# Editing a helical minibinder against a Streptomycetaceae STAS domain protein

Target, a STAS domain-containing protein from Streptomycetaceae: MSMQWDFERHGEAGVLRLSGFLGERSAQRFQGAFDWALARCTGPVVIDMSALAGCSRDGEAAIAHAAGRLPAGRGPLLLCGPTAEVADLLHTCEALHLVRVVPDLATALAAGDGPA

Starting minibinder, 75 residues: NDPDMDVNEAFELFLDLRRRFKKGGYKSVSLNDLIRLRKEVKKLYKKAEEDDIDAIEYMYYNLSKMIKEKEKLEQ

Predicted complex (target, then binder):
């Protein structure tokens, strides 16, 4: 169950879609995918987790690390479609103020401060 | 009669058992079902490719927690 990703632009926003399992051994691959997405858009970055089968504590740490590397002006890292378990864990980790969890991609794209 | 469960099949069963355990409490999932799945997960670990190890370890850890909780409550 390897972590897989694809990337799609939506206006100035970039959407990084994840599938498989995000954990310790895929964290470096995730950081590379995030770097790819960051270089290919000028607006917000959205991580679509709706097809992600699971995420360990190490996977959540990888997401937090990527959020900390997001340049100022690009807004918070937007996360959409996490499982209820992952969303609850992110909510209880107040140190993750660098992320914004939303229910779906449409909400994430609307919530992004994309200019007209 | 399929003696070989792959990682994806195991993970689907694991998610179903965990969901039922959380929603219906410890009595909604049989101890034997948890133990049988953990044994299958251990078999997968012995032949695992590197890309599967995180998912396999995650399942084993969480199944073990549910088993311990159920054994404690049922004595």

The site combined target loop residues, including M1, S2, F21, G23, A53 and S56, with the helical residues E24, R25 and E85. The starting binder met it with helices 1 and 3, laying nonpolar and aromatic side chains against target M1 and F21, acidic ones against R25, and basic ones against E85.

All structures and binding effects described here were predicted by modeling, not measured. Each design was made from and compared with the baseline, the best design up to that point.

## F11Y+D54N

For the F11Y+D54N variant, the predicted strength of binding shrank sharply, and the complex could not be modeled reliably. In helix 1, binder F11 had rested on target M1, F21 and A53. In helix 3, binder D54 had lain against target F21, G23 and R25, hydrogen-bonded to the backbone of E24 and R25, and formed a salt bridge with R25. Tyrosine added a hydroxyl at a nonpolar patch and asparagine removed a paired charge, so either could have been responsible.

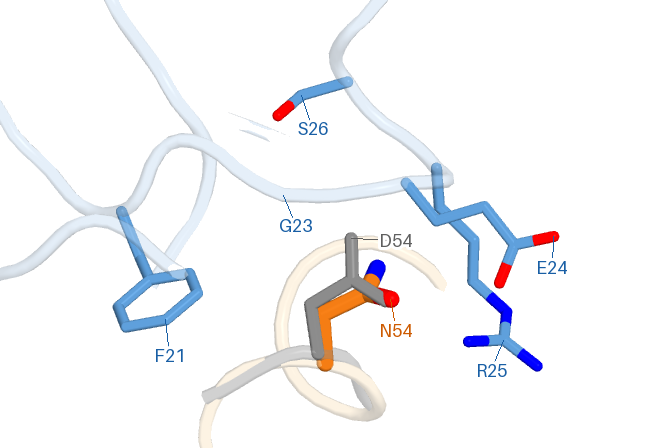
Binder D54N, overlaid on the baseline pose, with the old side chain in gray, the new one in orange, and target F21, G23, E24, R25 and S26 in blue. Each close-up shows one of several predicted models, with close polar atoms joined by dashes; the discussion ignores those that don't recur across predictions.

## V7M+F11Y

When the binder underwent V7M+F11Y, its complex was predicted to form far less readily, with no dependable arrangement. Binder V7, in helix 1, had only grazed target M1. Binder F11 had much more contact to lose, which made its new hydroxyl a suspect, although the longer methionine might also have crowded the site.

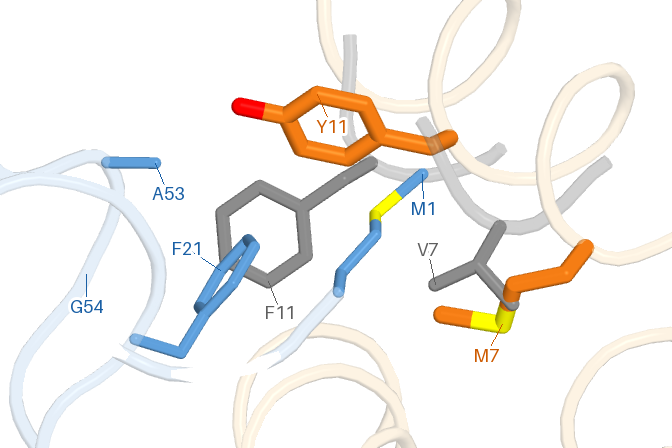
Binder V7M and F11Y beside target M1, F21, A53 and G54.

## D54R+A55G

With D54R+A55G in the binder, predicted affinity fell steeply and the binding mode became uncertain. Arginine put a positive charge where binder D54 had paired with the positive target R25. Glycine removed the methyl group that binder A55 had set against target M1 and F21, and may also have loosened helix 3.

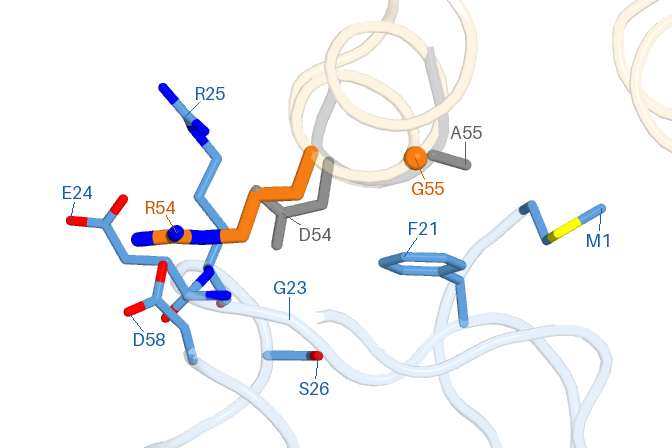
Binder D54R and A55G, overlaid on the baseline pose, near target M1, F21, G23, E24 and R25.

## N8K+E57Q

For N8K+E57Q, the computed strength of binding dropped greatly, leaving no trustworthy placement. Binder N8, in helix 1, had merely brushed target M1, whereas E57, in helix 3, had formed a salt bridge with target R25. Glutamine kept the size of glutamate without its charge. The lost pairing was a plausible cause, but the added lysine could not be excluded.

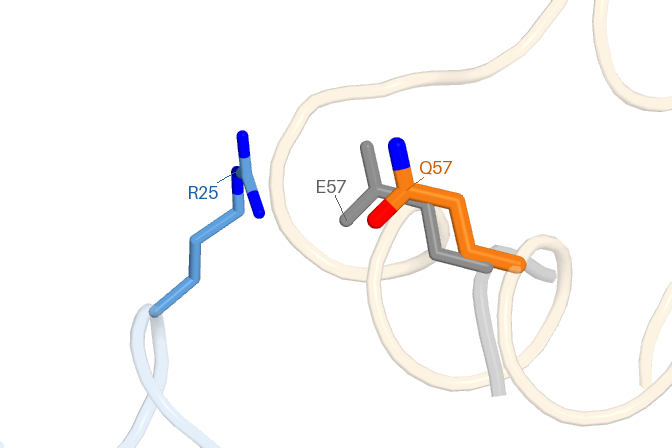
Binder E57Q beside target R25.

## R18Y+D54S

After R18Y+D54S, the complex was expected to form much less readily, and its geometry was unresolved. Binder R18, in helix 1, had lain against target E85 and formed a salt bridge with it, which tyrosine could not do. Serine was shorter than binder D54 and uncharged, making it an unlikely substitute at the backbone of target E24 and R25.

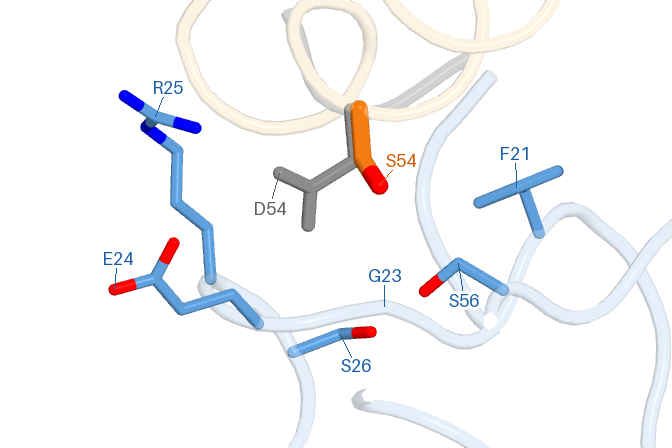
Binder D54S, overlaid on the baseline pose, among target F21, G23, E24, R25, S26 and S56.

## V7S+F11Y

Putting V7S+F11Y into the binder lowered predicted affinity sharply, again without a reliable model. Binder position 7, at the edge of target M1, was now small and polar instead of long and nonpolar. The similar result with such different partners suggested that the shared tyrosine suited the patch of target M1, F21 and A53 poorly.

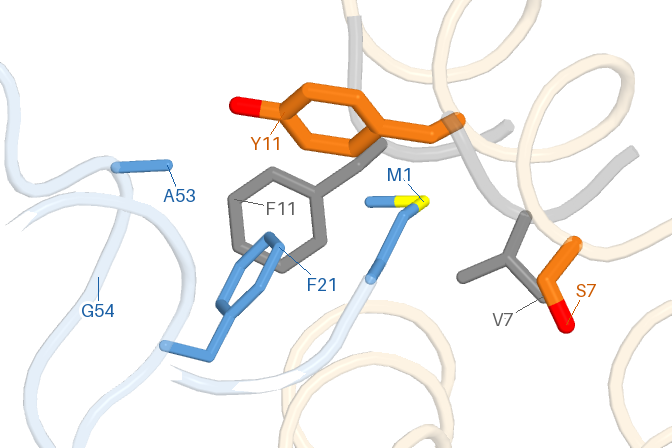
Binder V7S and F11Y with target M1, F21, A53 and G54.

## F11Y+Y58N

For the F11Y+Y58N variant, predicted binding weakened plainly, though less than with the other F11Y pairs, and the docking remained uncertain. Binder Y58, in helix 3, had covered target F21 and S56, and asparagine offered no ring to replace it. Both edits thus disturbed aromatic contacts with target F21. The contacts did not explain why the loss was milder.

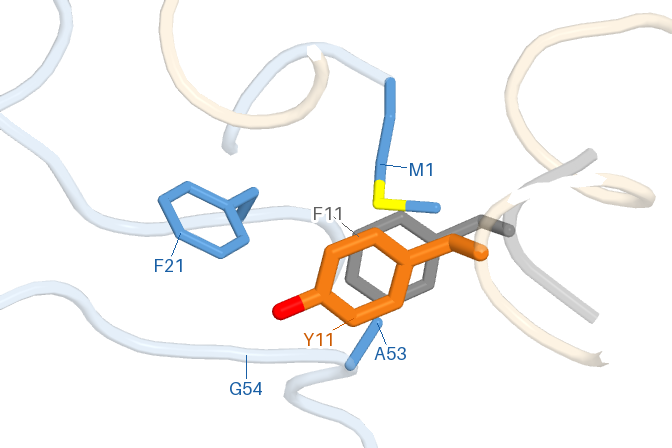
Binder F11Y near target M1, F21, A53 and G54.

## D54S+E57Y

Once the binder carried D54S+E57Y, the complex was predicted to form far less readily, and no convincing arrangement emerged. These edits removed both carboxylates that had paired with target R25. A tyrosine ring can stack on arginine, but apparently it did not make up for the lost charges and backbone hydrogen bonds.

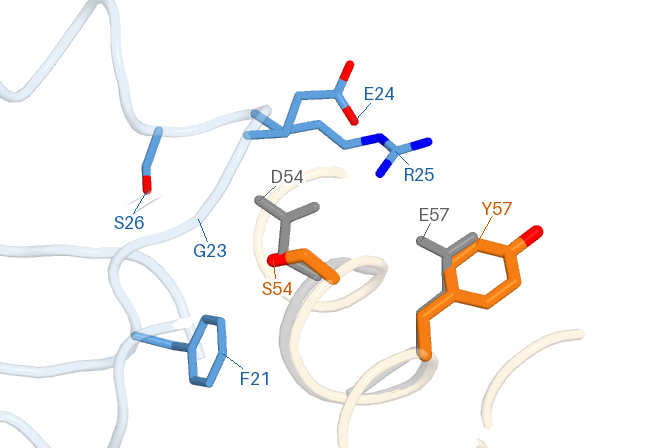
Binder D54S and E57Y, overlaid on the baseline pose, with target F21, G23, E24, R25 and S26.

## D52N+A55V

With D52N+A55V, modeled affinity fell heavily and the binder could not be placed with confidence. Binder D52, in helix 3, had hydrogen-bonded to the backbone of target M1, a bond that neutral asparagine might make more weakly. Branched valine may have been too large for the space binder A55 filled against target M1 and F21.

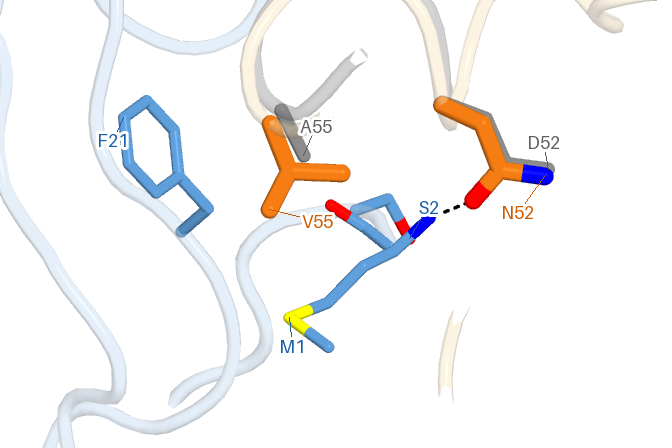
Binder D52N and A55V beside target M1, S2 and F21.

## D54W+E57L

For D54W+E57L, the expected strength of binding shrank greatly, with no well-defined complex. Two hydrophobic side chains replaced the acids facing target R25. Neither could balance its charge, and tryptophan was probably too bulky for the close approach binder D54 had made to target G23.

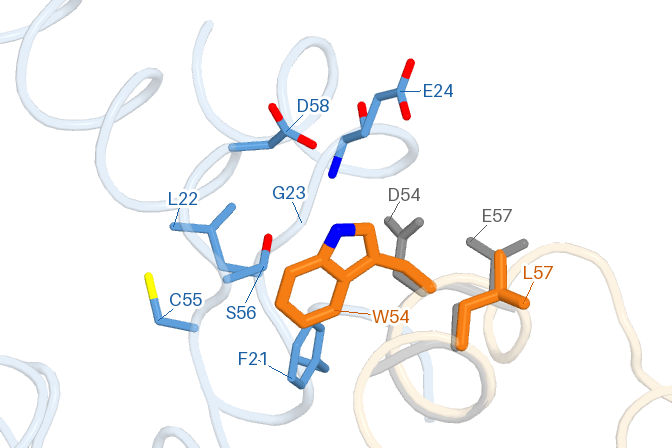
Binder D54W and E57L, overlaid on the baseline pose, near target F21, L22, G23, E24, C55 and S56.

## R18W+I53L

When the binder underwent R18W+I53L, its complex was predicted to form far more readily, and this design became the baseline. Binder W18 still lay against target E85 but gave up the salt bridge, while neighboring binder R19 gained both packing and a salt bridge with E85. In helix 3, binder L53 rested on target R25 as isoleucine had, and binder D51 gained a salt bridge with target R29.

The broad indole may have covered the target surface better than a flexible arginine, and leucine generally favors a helix more than isoleucine does. The two contributions could not be separated.

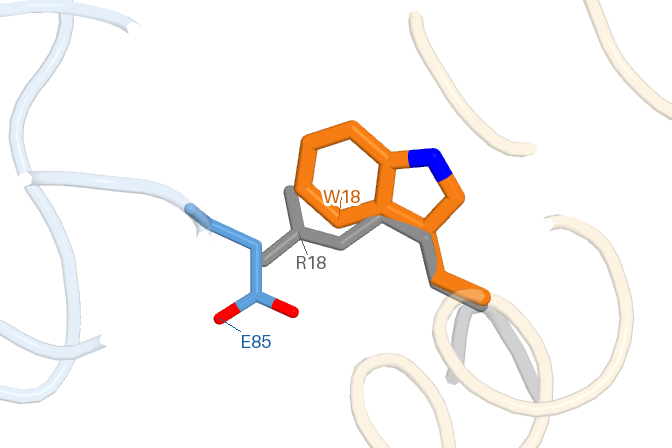
Binder R18W against target E85.

## E57D+Y58K

Adding E57D+Y58K to the new baseline cut predicted affinity severely and left the binding mode in doubt. Aspartate kept the charge of binder E57 but shortened its reach toward target R25. Lysine replaced the ring that had lain on target F21 and S56 with a flexible, charged chain. Reach, ring packing or both may have mattered.

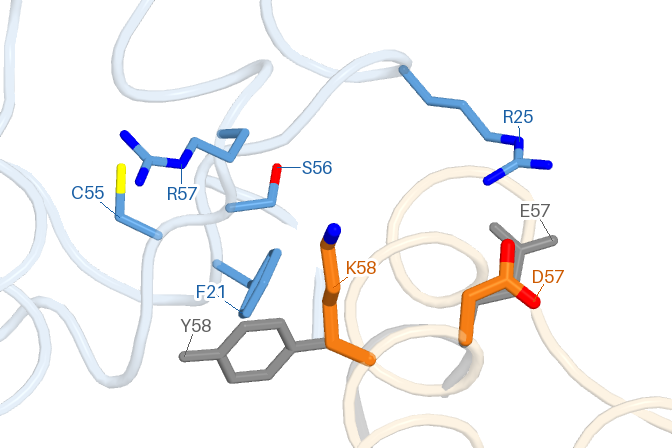
Binder E57D and Y58K, overlaid on the baseline pose, with target F21, R25, C55, S56 and R57.

## D52L+L53Y

For the D52L+L53Y variant, the predicted strength of binding declined plainly. Binder L52 leaned on target M1 and S2 in place of the former hydrogen bond to the M1 backbone, which binder N8 now engaged. Binder Y53 still touched target R25, but binder D51 lost its contact with target S2 and its salt bridge with R29. The new packing seemed not to repay these losses.

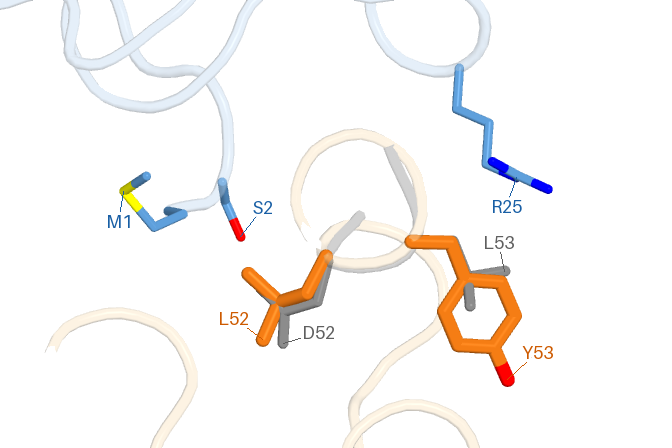
Binder D52L and L53Y with target M1, S2 and R25.

## D52Q+A55E

After D52Q+A55E, the complex was expected to form much less readily, and no credible model of it was obtained. Glutamine lengthened and neutralized the side chain that had bonded to the backbone of target M1. Glutamate brought bulk and charge to where binder A55 had met nonpolar target M1 and F21. The designs carrying glycine, valine and glutamate were all consistent with an alanine-sized space, although each had a second edit.

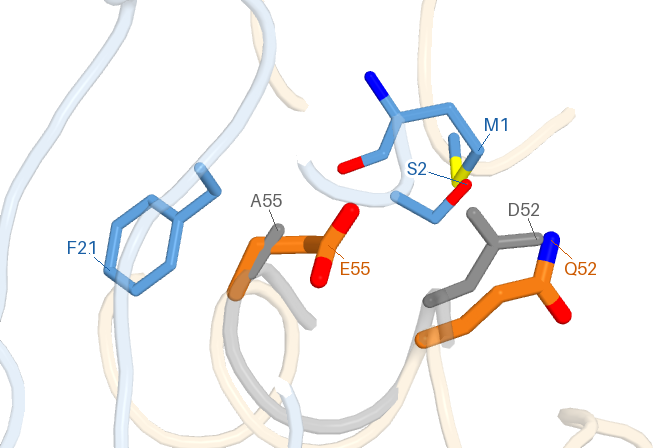
Binder D52Q and A55E near target M1, S2 and F21.

## P3A+Y58H

With P3A+Y58H in the binder, predicted affinity rose plainly, and both edits were carried into the baseline. Binder position 3, in a loop, made no lasting target contact as either residue. Binder H58 kept a ring against target F21, let go of S56, and gained a hydrogen bond to E85.

Helix 1 also changed its contacts. Binder F11 reached target G54, L15 reached E85, and W18 reached A84, while binder R19 lost its packing on E85 and both R19 and K22 lost their salt bridges there. A compact ring able to donate a hydrogen bond plausibly suited the space between target F21 and E85, although an indirect effect of P3A remained possible.

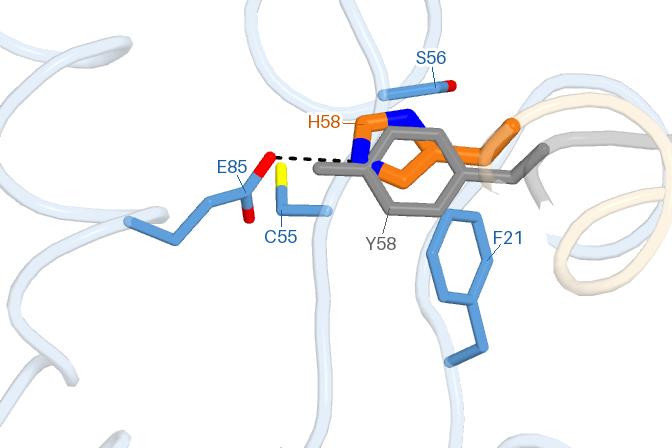
Binder Y58H among target F21, C55, S56 and E85.

## F14Y+D51N

For F14Y+D51N, the computed strength of binding persisted at about the same level, and the baseline was kept. In helix 1, binder Y14 lay against target E85 as phenylalanine had and added a hydrogen bond to it, while binder H58 gained packing on E85. Binder N51 preserved the contact with target S2. The extra hydrogen bond brought no net benefit, perhaps because it only replaced one with water or was offset by the lost charge.

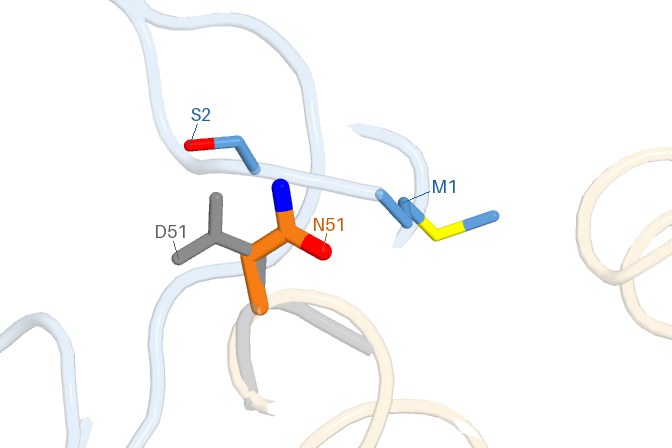
Binder D51N beside target M1 and S2.

## N8P+R19S

When the binder underwent N8P+R19S, its complex was predicted to form about as readily, so neither edit was retained. Binder P8 gave up the faint contact with target M1, and position 19 had no persistent target contact before or after. Proline often disrupts helices, but may have been tolerated because it lay near the start of helix 1.

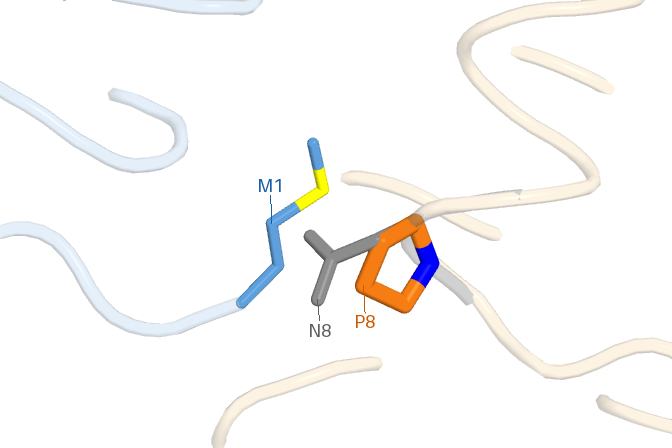
Binder N8P near target M1.

## The best design and the preferences of the target

The best design carried P3A+R18W+I53L+Y58H. It was predicted to bind far better than the starting binder, with a confidently modeled interface.

Final sequence: NDADMDVNEAFELFLDLWRRFKKGGYKSVSLNDLIRLRKEVKKLYKKAEEDDLDAIEHMYYNLSKMIKEKEKLEQ

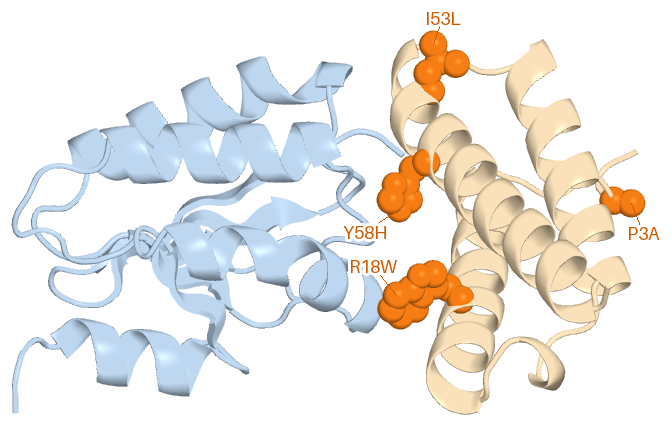
The whole final complex, with the target in pale blue, the binder in pale orange, and side chains that differ from the start as orange spheres.

Because edits came in pairs, the preferences at single positions remained inferences. At target R25, the predictions favored binder D54, which also bonded to the backbone of E24 and R25, together with the longer acid E57 and packing from L53. Around target M1 and F21, they favored a plain aromatic ring at binder F11, a small methyl group at A55, and an aspartate at position 52 to meet the M1 backbone.

At target E85, the predictions favored packing and a hydrogen bond over the original salt bridges. Binder W18 spread across target A84, E85 and D88, supported by F14 and L15 on E85, while H58 linked target F21 to E85. Binder positions 8, 14, 19 and 51 accepted some variation. The changes to avoid were replacing the acids at binder positions 52, 54 and 57, adding a hydroxyl to F11, resizing A55, and removing the ring at position 58.